A binder for this site faces two kinds of chemistry at once. Part of the surface is oily strand, which tends to suit greasy side chains that shut out water. Around it run polar loops and scattered charges, where a polar group left without a partner can pay a price. The target is a velvet domain-containing protein from the fungus Coleophoma, and the binder is a minibinder of 84 residues. Every structure and every binding outcome here is computed; none is measured.

Target sequence: MLGLAVQPPVRARPGMALYPPPVATLSSNVDMFDELSRIWVVATLVQHNGDVVADRVTGSLSDSAHPMPRALSTHREQAYFCFPNLVIRCPGTYRLRITMMRMDNASHTASPVRVEEQVETVTITVADVECRQPKMTSAERSYLRALRSDGLNIPSPS

Starting design: KKKKKKSQSILEFLFEMADEAIRKLKKNDPKRYEAYEEYKKKKKKKDDDDDDDDKKIFKPMRAFNKKLVELFNELIQEYFPQNQ

Predicted starting complex, target first:
Amino acid sequence: MLGLAVQPPVRARPGMALYPPPVATLSSNVDMFDELSRIWVVATLVQHNGDVVADRVTGSLSDSAHPMPRALSTHREQAYFCFPNLVIRCPGTYRLRITMMRMDNASHTASPVRVEEQVETVTITVADVECRQPKMTSAERSYLRALRSDGLNIPSPS
Amino acid sequence: KKKKKKSQSILEFLFEMADEAIRKLKKNDPKRYEAYEEYKKKKKKKDDDDDDDDKKIFKPMRAFNKKLVELFNELIQEYFPQNQ
Repeated sequence: MLGLAVQPPVRARPGMALYPPPVATLSSNVDMFDELSRIWVVATLVQHNGDVVADRVTGSLSDSAHPMPRALSTHREQAYFCFPNLVIRCPGTYRLRITMMRMDNASHTASPVRVEEQVETVTITVADVECRQPKMTSAERSYLRALRSDGLNIPSPS
Repeated sequence: KKKKKKSQSILEFLFEMADEAIRKLKKNDPKRYEAYEEYKKKKKKKDDDDDDDDKKIFKPMRAFNKKLVELFNELIQEYFPQNQ
């Protein structure tokens, strides 16, 4: 099951990387060894009307599945995906739609890729003004700390 | 008739970009593409192989998947050029 452990900020400025970075997670009862080898996620920027505006976001829009580090090892979340350098270029009101893709090994004649799940983030209001935003929850802060300790290069705030 | 934006779901676009990324990987990095072909052969067999063999297949396949994701991201960026 695809979920979000860290939400993007509800307010952002154009041209600045989203912080905190969104972190998606995968909870599964199946053997993650096989899943890790053939799944990935992609983030697309969408407006409230559902229109995809992919030309308004830059950065690494895809991530492969990473094994959950021991500090975060729960029997429910077995992999994570992180988007540490997303930048939204234009003012507006958006959500990120996270789509889980899976490589199908069965056939070459059809598309070898299947979509398994989609989730959407909280709404991100992008404006060219400084803004206060709620602090990350302590759970989100702990999540990012654990990922940094595992070697994930996530920029610090400020 | 000119292009319409009907029925072009984001999913169809993502499938097309994934398929192109796979084709590019086959052309530009055939050694890594071989890992994907070896993985497909193993999944077709029900043979009960050694535990080490499974890890030998999944590690290269995961590396293939990581490279595929990099190409996929580049293709999306090229389709919607950010720098004009």

On the target, Trp40, Val42, Met101, Met103, Val113 and Val115 supply much of the oily strand surface. The loops from Val52 to Asp55 and from Gly59 to Pro67 border it, and Asp34, Arg38 and Arg114 bring charge. The binder answers with three helices. The starting design is the first "best design so far", and each variant is compared with whichever design holds that place.

## Phe64 and Lys66

Problem: In helix 3 of the binder, Phe64 lies against the target's Met103, while Lys66 only grazes Ser64. What happens with isoleucine in place of Phe64 and arginine in place of Lys66?

Solution: The variant is predicted to bind far more weakly, so the starting design stays in place. The model no longer settles on a dependable placement, leaving no new contacts to read. Losing the aromatic ring beside Met103 may contribute, but the two substitutions are not separated.

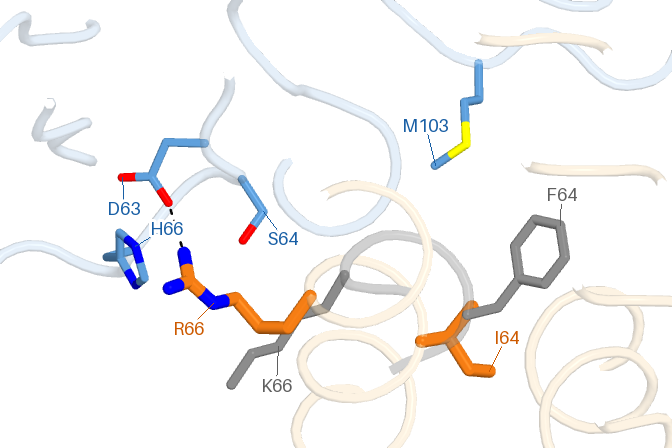
Isoleucine in place of Phe64 and arginine in place of Lys66 (new side chains orange, old ones gray), near the target's Asp63, Ser64, His66 and Met103 (blue). Each close-up shows one of several predicted models, with close polar atoms joined by dashes; a bond that most other predictions lack is treated as absent in the text.

## Lys4

Problem: Lys4 sits in the loop before helix 1 and has no steady contact with the target. Does isoleucine in place of Lys4 matter to predicted binding?

Solution: It is expected to hurt badly, and the best design so far is unchanged. The variant has no reliable modelled pose. Since Lys4 has no steady contact with the target, the contacts do not explain the result.

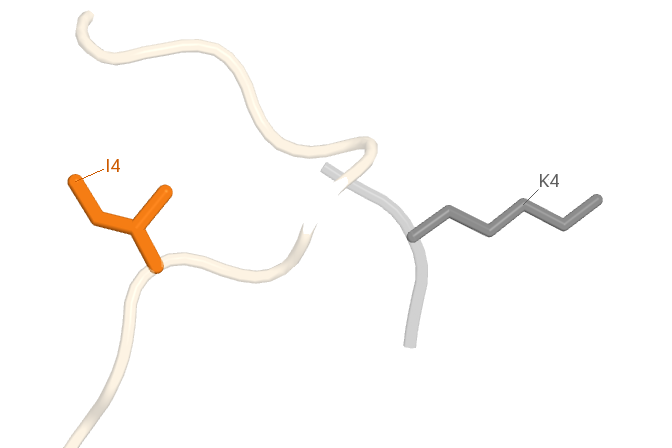
Isoleucine in place of Lys4, with the variant laid onto the earlier design's pose and no target residue close enough to be drawn.

## Arg62

Problem: Arg62, in helix 3, rests against the target's Ser37, and its side chain hydrogen-bonds to the backbone of Ala65. How does the interface respond to proline in place of Arg62?

Solution: The modelled interface deteriorates sharply, and the variant is set aside. Its position on the target becomes uncertain. Proline can offer no side-chain hydrogen bond to replace arginine's, which is one likely reason.

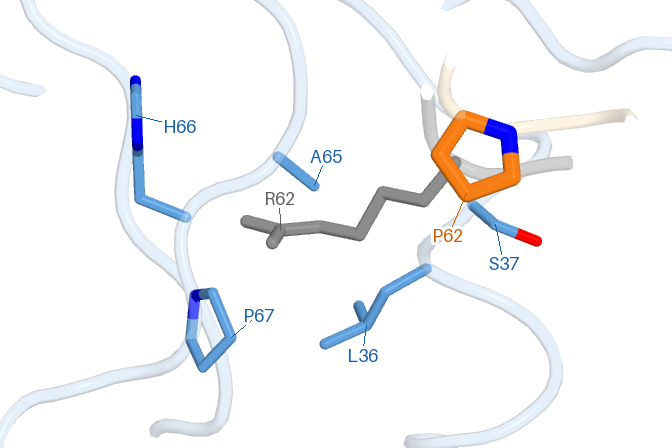
Proline in place of Arg62, near the target's Leu36, Ser37, Ala65, His66 and Pro67.

## Lys66 alone

Problem: Lys66 still only brushes the target's Ser64. With Phe64 left untouched, what does histidine in place of Lys66 do?

Solution: This variant is predicted to be a far weaker binder, so the best design so far remains the starting one. Again the model gives no trustworthy pose. So slight a contact with Ser64 does not account for so large a loss.

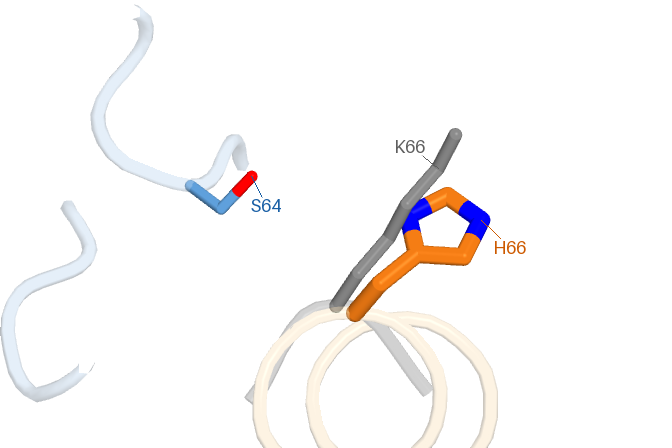
Histidine in place of Lys66, near the target's Ser64.

## Leu14

Problem: Leu14 is in helix 1, against the target's Val42, Thr99 and Met101. Can tyrosine in place of Leu14, with a ring and a hydroxyl group, serve there?

Solution: The variant is expected to bind about as well as the best design so far, which keeps its place. Tyr14 still covers Val42 and Met101 and hydrogen-bonds to Thr44, but loses Thr99. Elsewhere, Lys43 gains contact with Asp34, while Ile10 loses Thr44 and Arg62 loses Ser37. The new polar contact probably offsets what is lost.

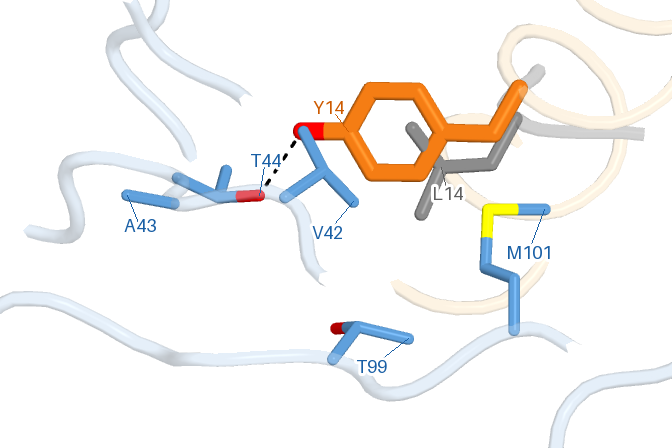
Tyrosine in place of Leu14, near the target's Val42, Ala43, Thr44, Thr99 and Met101.

## Phe15 and Asp19

Problem: Also in helix 1, Phe15 covers the target's Met101, Val113, Arg114 and Val115, while Asp19 barely reaches Pro112. What follows from leucine in place of Phe15 and leucine in place of Asp19?

Solution: The variant is expected to be a far stronger binder, and it becomes the best design so far, carrying both substitutions forward. Leu15 keeps Val113, Arg114 and Val115, and Leu19 now lies against Pro112. In helix 2, the Tyr36 side chain hydrogen-bonds to the backbone of Asp104. An oily residue plausibly suits Pro112 better than a charged one, though the pair shares the credit.

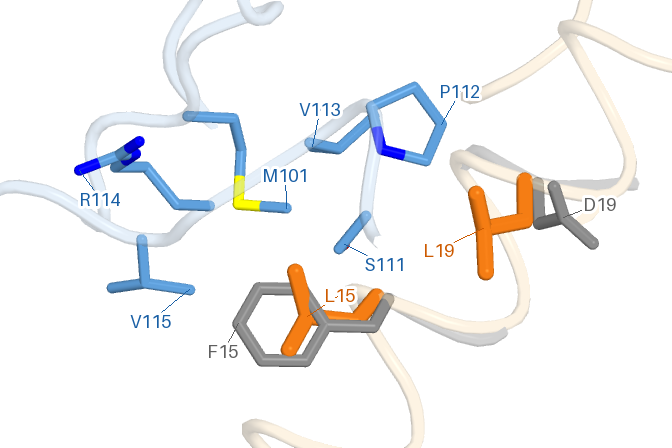
Leucine in place of Phe15 and leucine in place of Asp19, near the target's Met101, Ser111, Pro112, Val113, Arg114 and Val115.

## Asn65

Problem: In helix 3, the Asn65 side chain hydrogen-bonds to the target's Ser64 and to the backbone of Ile39, and also touches Ser37. Is histidine in place of Asn65 a fair exchange?

Solution: The variant is predicted to bind far more weakly and is not kept. His65 itself is well occupied: it hydrogen-bonds to the backbone of Ser37 and lies against Ser37, Arg38, Ile39 and Trp40. Helix 2, however, loses Tyr36's bond to Asp104 and Tyr39's contacts with Arg38. Those losses may matter more than the histidine's own contacts.

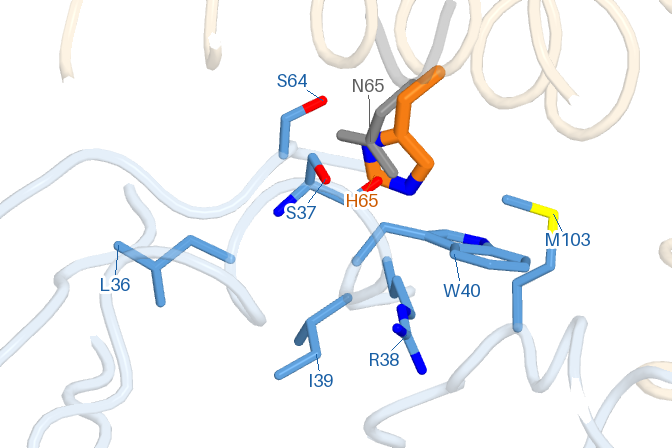
Histidine in place of Asn65, near the target's Leu36, Ser37, Arg38, Ile39, Trp40, Ser64 and Met103.

## Arg62, Val69 and Gln82

Problem: Three helix 3 residues change together. Arg62 meets the target's Ser37 and Pro67, Val69 meets Trp40, Ser62 and Asp63, and Gln82 meets Thr58. What do methionine in place of Arg62, phenylalanine in place of Val69 and tyrosine in place of Gln82 do as a set?

Solution: Together they are expected to hurt severely, so the best design so far stands. No dependable pose emerges. Phenylalanine is much bulkier than valine and may crowd its site, but nothing here isolates it from the other two.

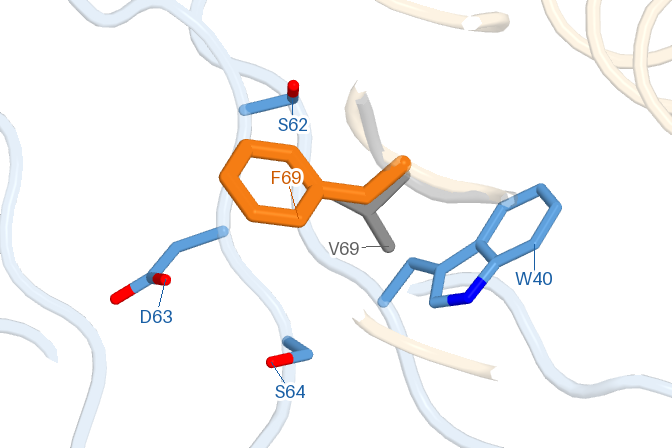
Phenylalanine in place of Val69, near the target's Trp40, Ser62, Asp63 and Ser64.

## Ser7 and Asn73

Problem: Ser7, in the loop before helix 1, has no steady contact, while Asn73 in helix 3 hydrogen-bonds to the backbone of the target's Leu61. What do glutamine in place of Ser7 and aspartate in place of Asn73 change?

Solution: Predicted binding is about level, so neither substitution is carried forward. Gln7 just brushes Arg97. Asp73 bonds to the backbone of Leu61 and Ser62 and to Ser62 itself, and Lys43 forms a salt bridge with Asp34. The contacts do not show why these additions bring no overall gain.

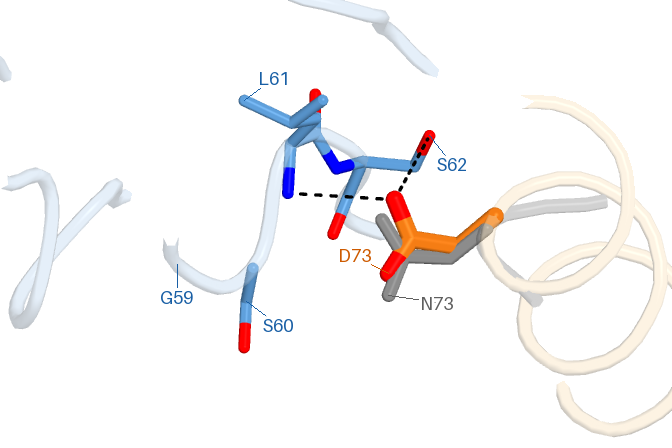
Aspartate in place of Asn73, near the target's Gly59, Ser60, Leu61 and Ser62.

## Asn73, Ile76 and Asn83

Problem: Asn73 still bonds to the backbone of the target's Leu61. Ile76 lightly touches Val42 and Leu61, and Asn83, near the end of helix 3, has no steady contact. How do aspartate in place of Asn73, valine in place of Ile76 and tryptophan in place of Asn83 act together?

Solution: The modelled interface improves, and all three substitutions enter the new best design so far. Asp73 again bonds to Leu61 and Ser62, Val76 grazes Leu61, and Trp83 lies against Val52. Phe80 also reaches Val52, and Gln84 reaches Ala54, although Tyr39 loses Arg38. Trp83's large oily surface beside Val52 is a plausible contributor, not an isolated cause.

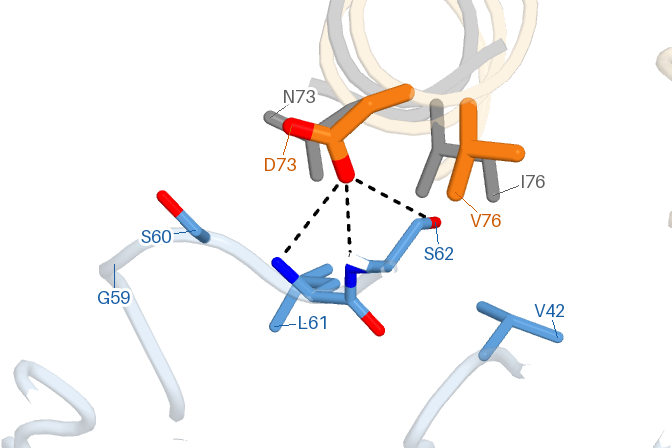
Aspartate in place of Asn73 and valine in place of Ile76, near the target's Val42, Gly59, Ser60, Leu61 and Ser62.

## Asn65 in the new background

Problem: Asn65 now hydrogen-bonds to the backbone of the target's Ser37 and Ile39 and to Ser64. In this changed setting, what does histidine in place of Asn65 do?

Solution: The variant is expected to perform much like the best design so far, which is retained. His65 keeps both backbone bonds, gives up Ser64, and touches Ser37, Arg38 and Trp40. Leu68 gains Met103. The histidine's wider contact may compensate for the missing bond to Ser64.

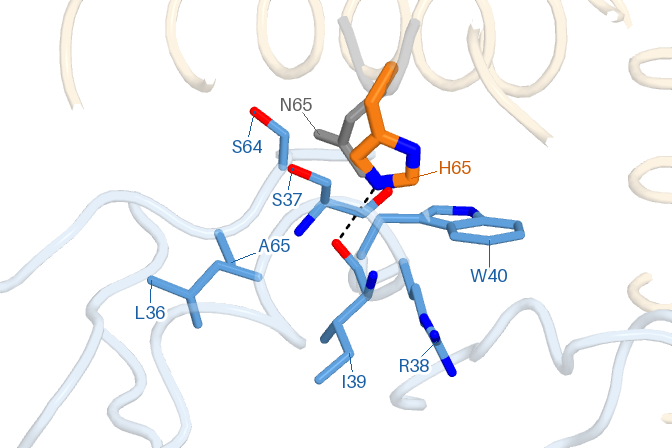
Histidine in place of Asn65, near the target's Leu36, Ser37, Arg38, Ile39, Trp40, Ser64 and Ala65.

## Lys40

Problem: Lys40, in helix 2, lies against the target's Asn105, with Arg38 and Met103 in the same region. What does leucine in place of Lys40 do there?

Solution: It is predicted to bind more tightly, and the substitution joins the best design so far. Leu40 touches Arg38, Met103 and Asn105, and its backbone hydrogen-bonds to Arg38. Tyr36 bonds to the backbone of Ser37, and Glu37's backbone bonds to Asn105, while Phe64 loses Met103 and Asn65 loses two bonds. Leucine probably suits Met103 better than a charged lysine, and it places no positive charge near Arg38.

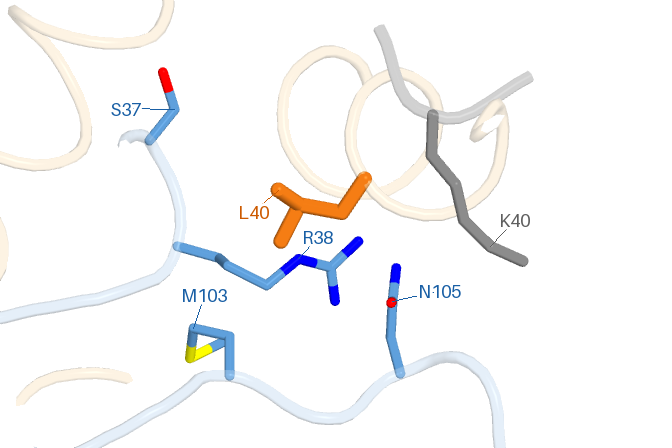
Leucine in place of Lys40, with the old binder laid onto the new pose, near the target's Ser37, Arg38, Met103 and Asn105.

## Ile10 and Ile22

Problem: Toward opposite ends of helix 1, Ile10 covers the target's Thr44 and Val52, and Ile22 covers Met103 and Val113. What do valine in place of Ile10 and asparagine in place of Ile22 do?

Solution: The variant is expected to be a far weaker binder and is dropped. Val10 keeps only Val52, Asn22 keeps only Met103, and the whole pose shifts. Leu14 loses Thr99, and Glu37 loses its bond to Asn105. Polar asparagine is a poor match for an oily site, a likely but unisolated reason.

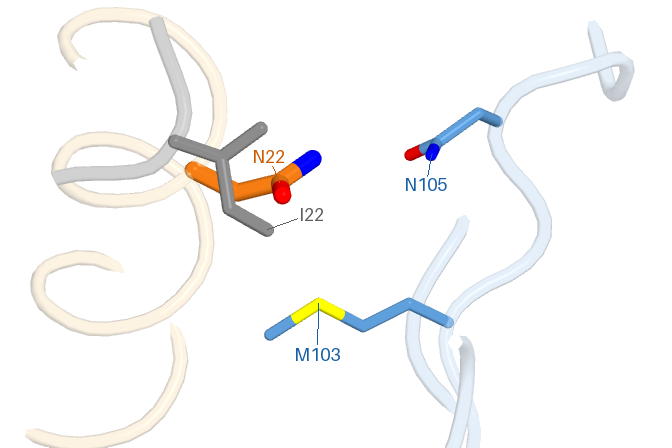
Asparagine in place of Ile22, with the old binder laid onto the new pose, near the target's Met103 and Asn105.

## Lys44, Asn65 and Gln77

Problem: Lys44, in the loop after helix 2, has no steady contact. The side chains of Asn65 and Gln77 hydrogen-bond to the backbone of the target's Ser37 and Gly59, respectively. What do aspartate in place of Lys44, histidine in place of Asn65 and asparagine in place of Gln77 do together?

Solution: The set is predicted to bind far more weakly, leaving the best design so far unchanged. The model finds no reliable pose, so the contacts cannot say which substitution, or which combination, is responsible.

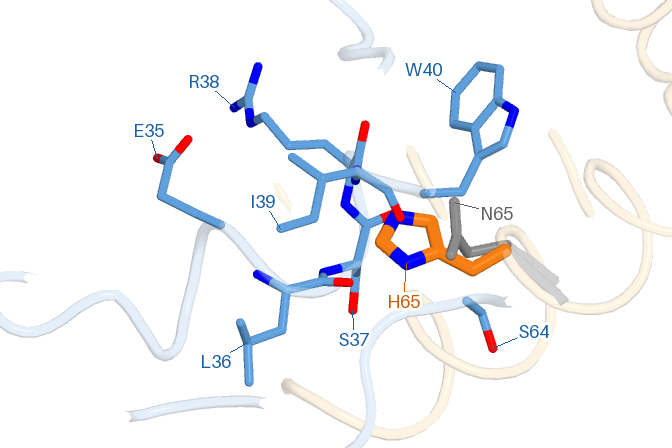
Histidine in place of Asn65, with the variant laid onto the earlier design's pose, near the target's Glu35, Leu36, Ser37, Arg38, Ile39, Trp40 and Ser64.

## Ser7 and Lys44

Problem: Neither Ser7 nor Lys44 has a steady partner on the target. What do glutamine in place of Ser7 and aspartate in place of Lys44 add?

Solution: Expected binding is essentially unchanged, so both are left out. Gln7 finds no steady contact, but Asp44 forms a salt bridge with Arg38, as opposite charges can. Lys43 also pairs with Asp34. Exposed salt bridges often add little, which may be why no gain shows.

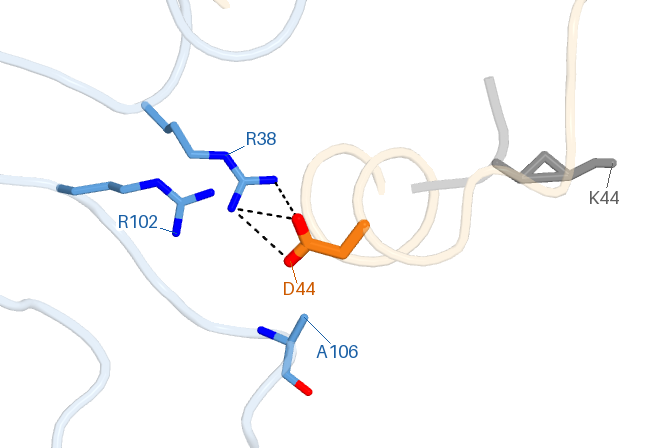
Aspartate in place of Lys44, with the old binder laid onto the new pose, near the target's Arg38, Arg102 and Ala106.

## Gln77

Problem: The Gln77 side chain, in helix 3, hydrogen-bonds to the backbone of the target's Gly59. Is asparagine in place of Gln77 an adequate substitute?

Solution: The variant is predicted to bind about equally well, and the best design so far is kept. Asn77 only skims Gly59 and Leu61, and Leu40 loses Asn105. Asparagine is shorter than glutamine, which probably explains the lost bond; that bond seems to contribute little to the prediction by itself.

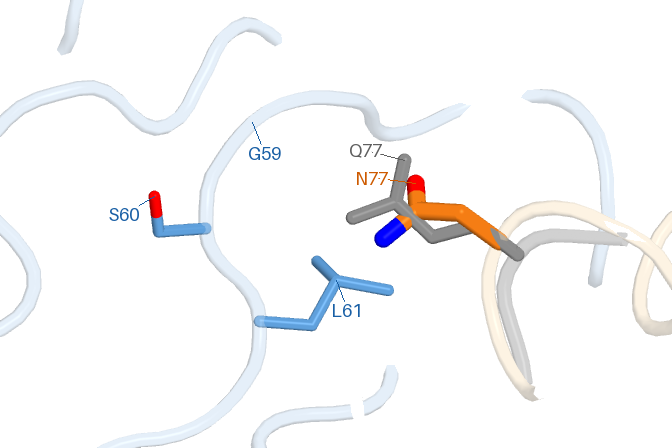
Asparagine in place of Gln77, near the target's Gly59, Ser60 and Leu61.

## What this target wants from a binder

The overall best is the variant that introduces Leu40, built on the earlier gains at Leu15, Leu19, Asp73, Val76 and Trp83. It is predicted to bind far more tightly than the starting design.

Final design: KKKKKKSQSILEFLLEMALEAIRKLKKNDPKRYEAYEEYLKKKKKKDDDDDDDDKKIFKPMRAFNKKLVELFDELVQEYFPQWQ

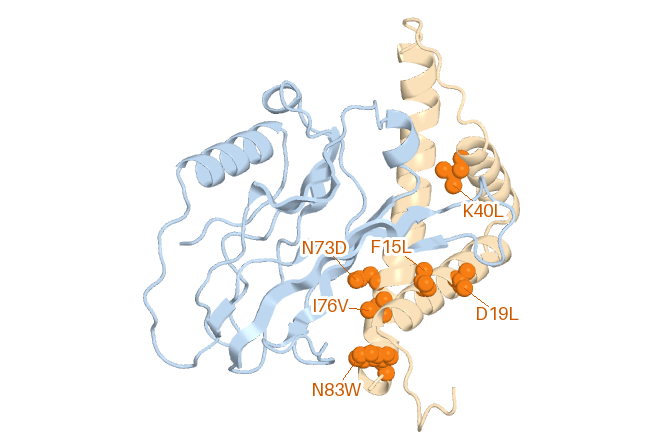
The whole final complex, with the target pale blue, the binder pale orange, and the side chains that differ from the start shown as orange spheres.

The predictions favor an oily face on helix 1. Ile10, Leu11, Leu14, Leu15, Ala18, Leu19 and Ile22 cover the target's strands and Pro112. Tyrosine is tolerated at position 14, but asparagine at 22 is best avoided, with the caution that it is tested only alongside valine at 10. In helix 2, leucine at position 40 is favored over lysine.

Helix 3 needs a mixture. Leu68, Val69 and Phe72 meet Trp40, while Phe80 and Trp83 cover Val52. Asp73 offers hydrogen bonds to the loop at Leu61 and Ser62, though its own share of the predicted gain is unproven. Asparagine is the safer choice at 65, because histidine there ranges from neutral to strongly harmful in the predictions, depending on its surroundings. Gln77 can become asparagine at little predicted cost.

The predictions also advise against proline at 62 and isoleucine at 4, and they favor leaving Lys66 alone, even though contacts do not explain the last two. New polar contacts at the rim, such as Asp44 with Arg38, are not enough by themselves to improve the predicted binding.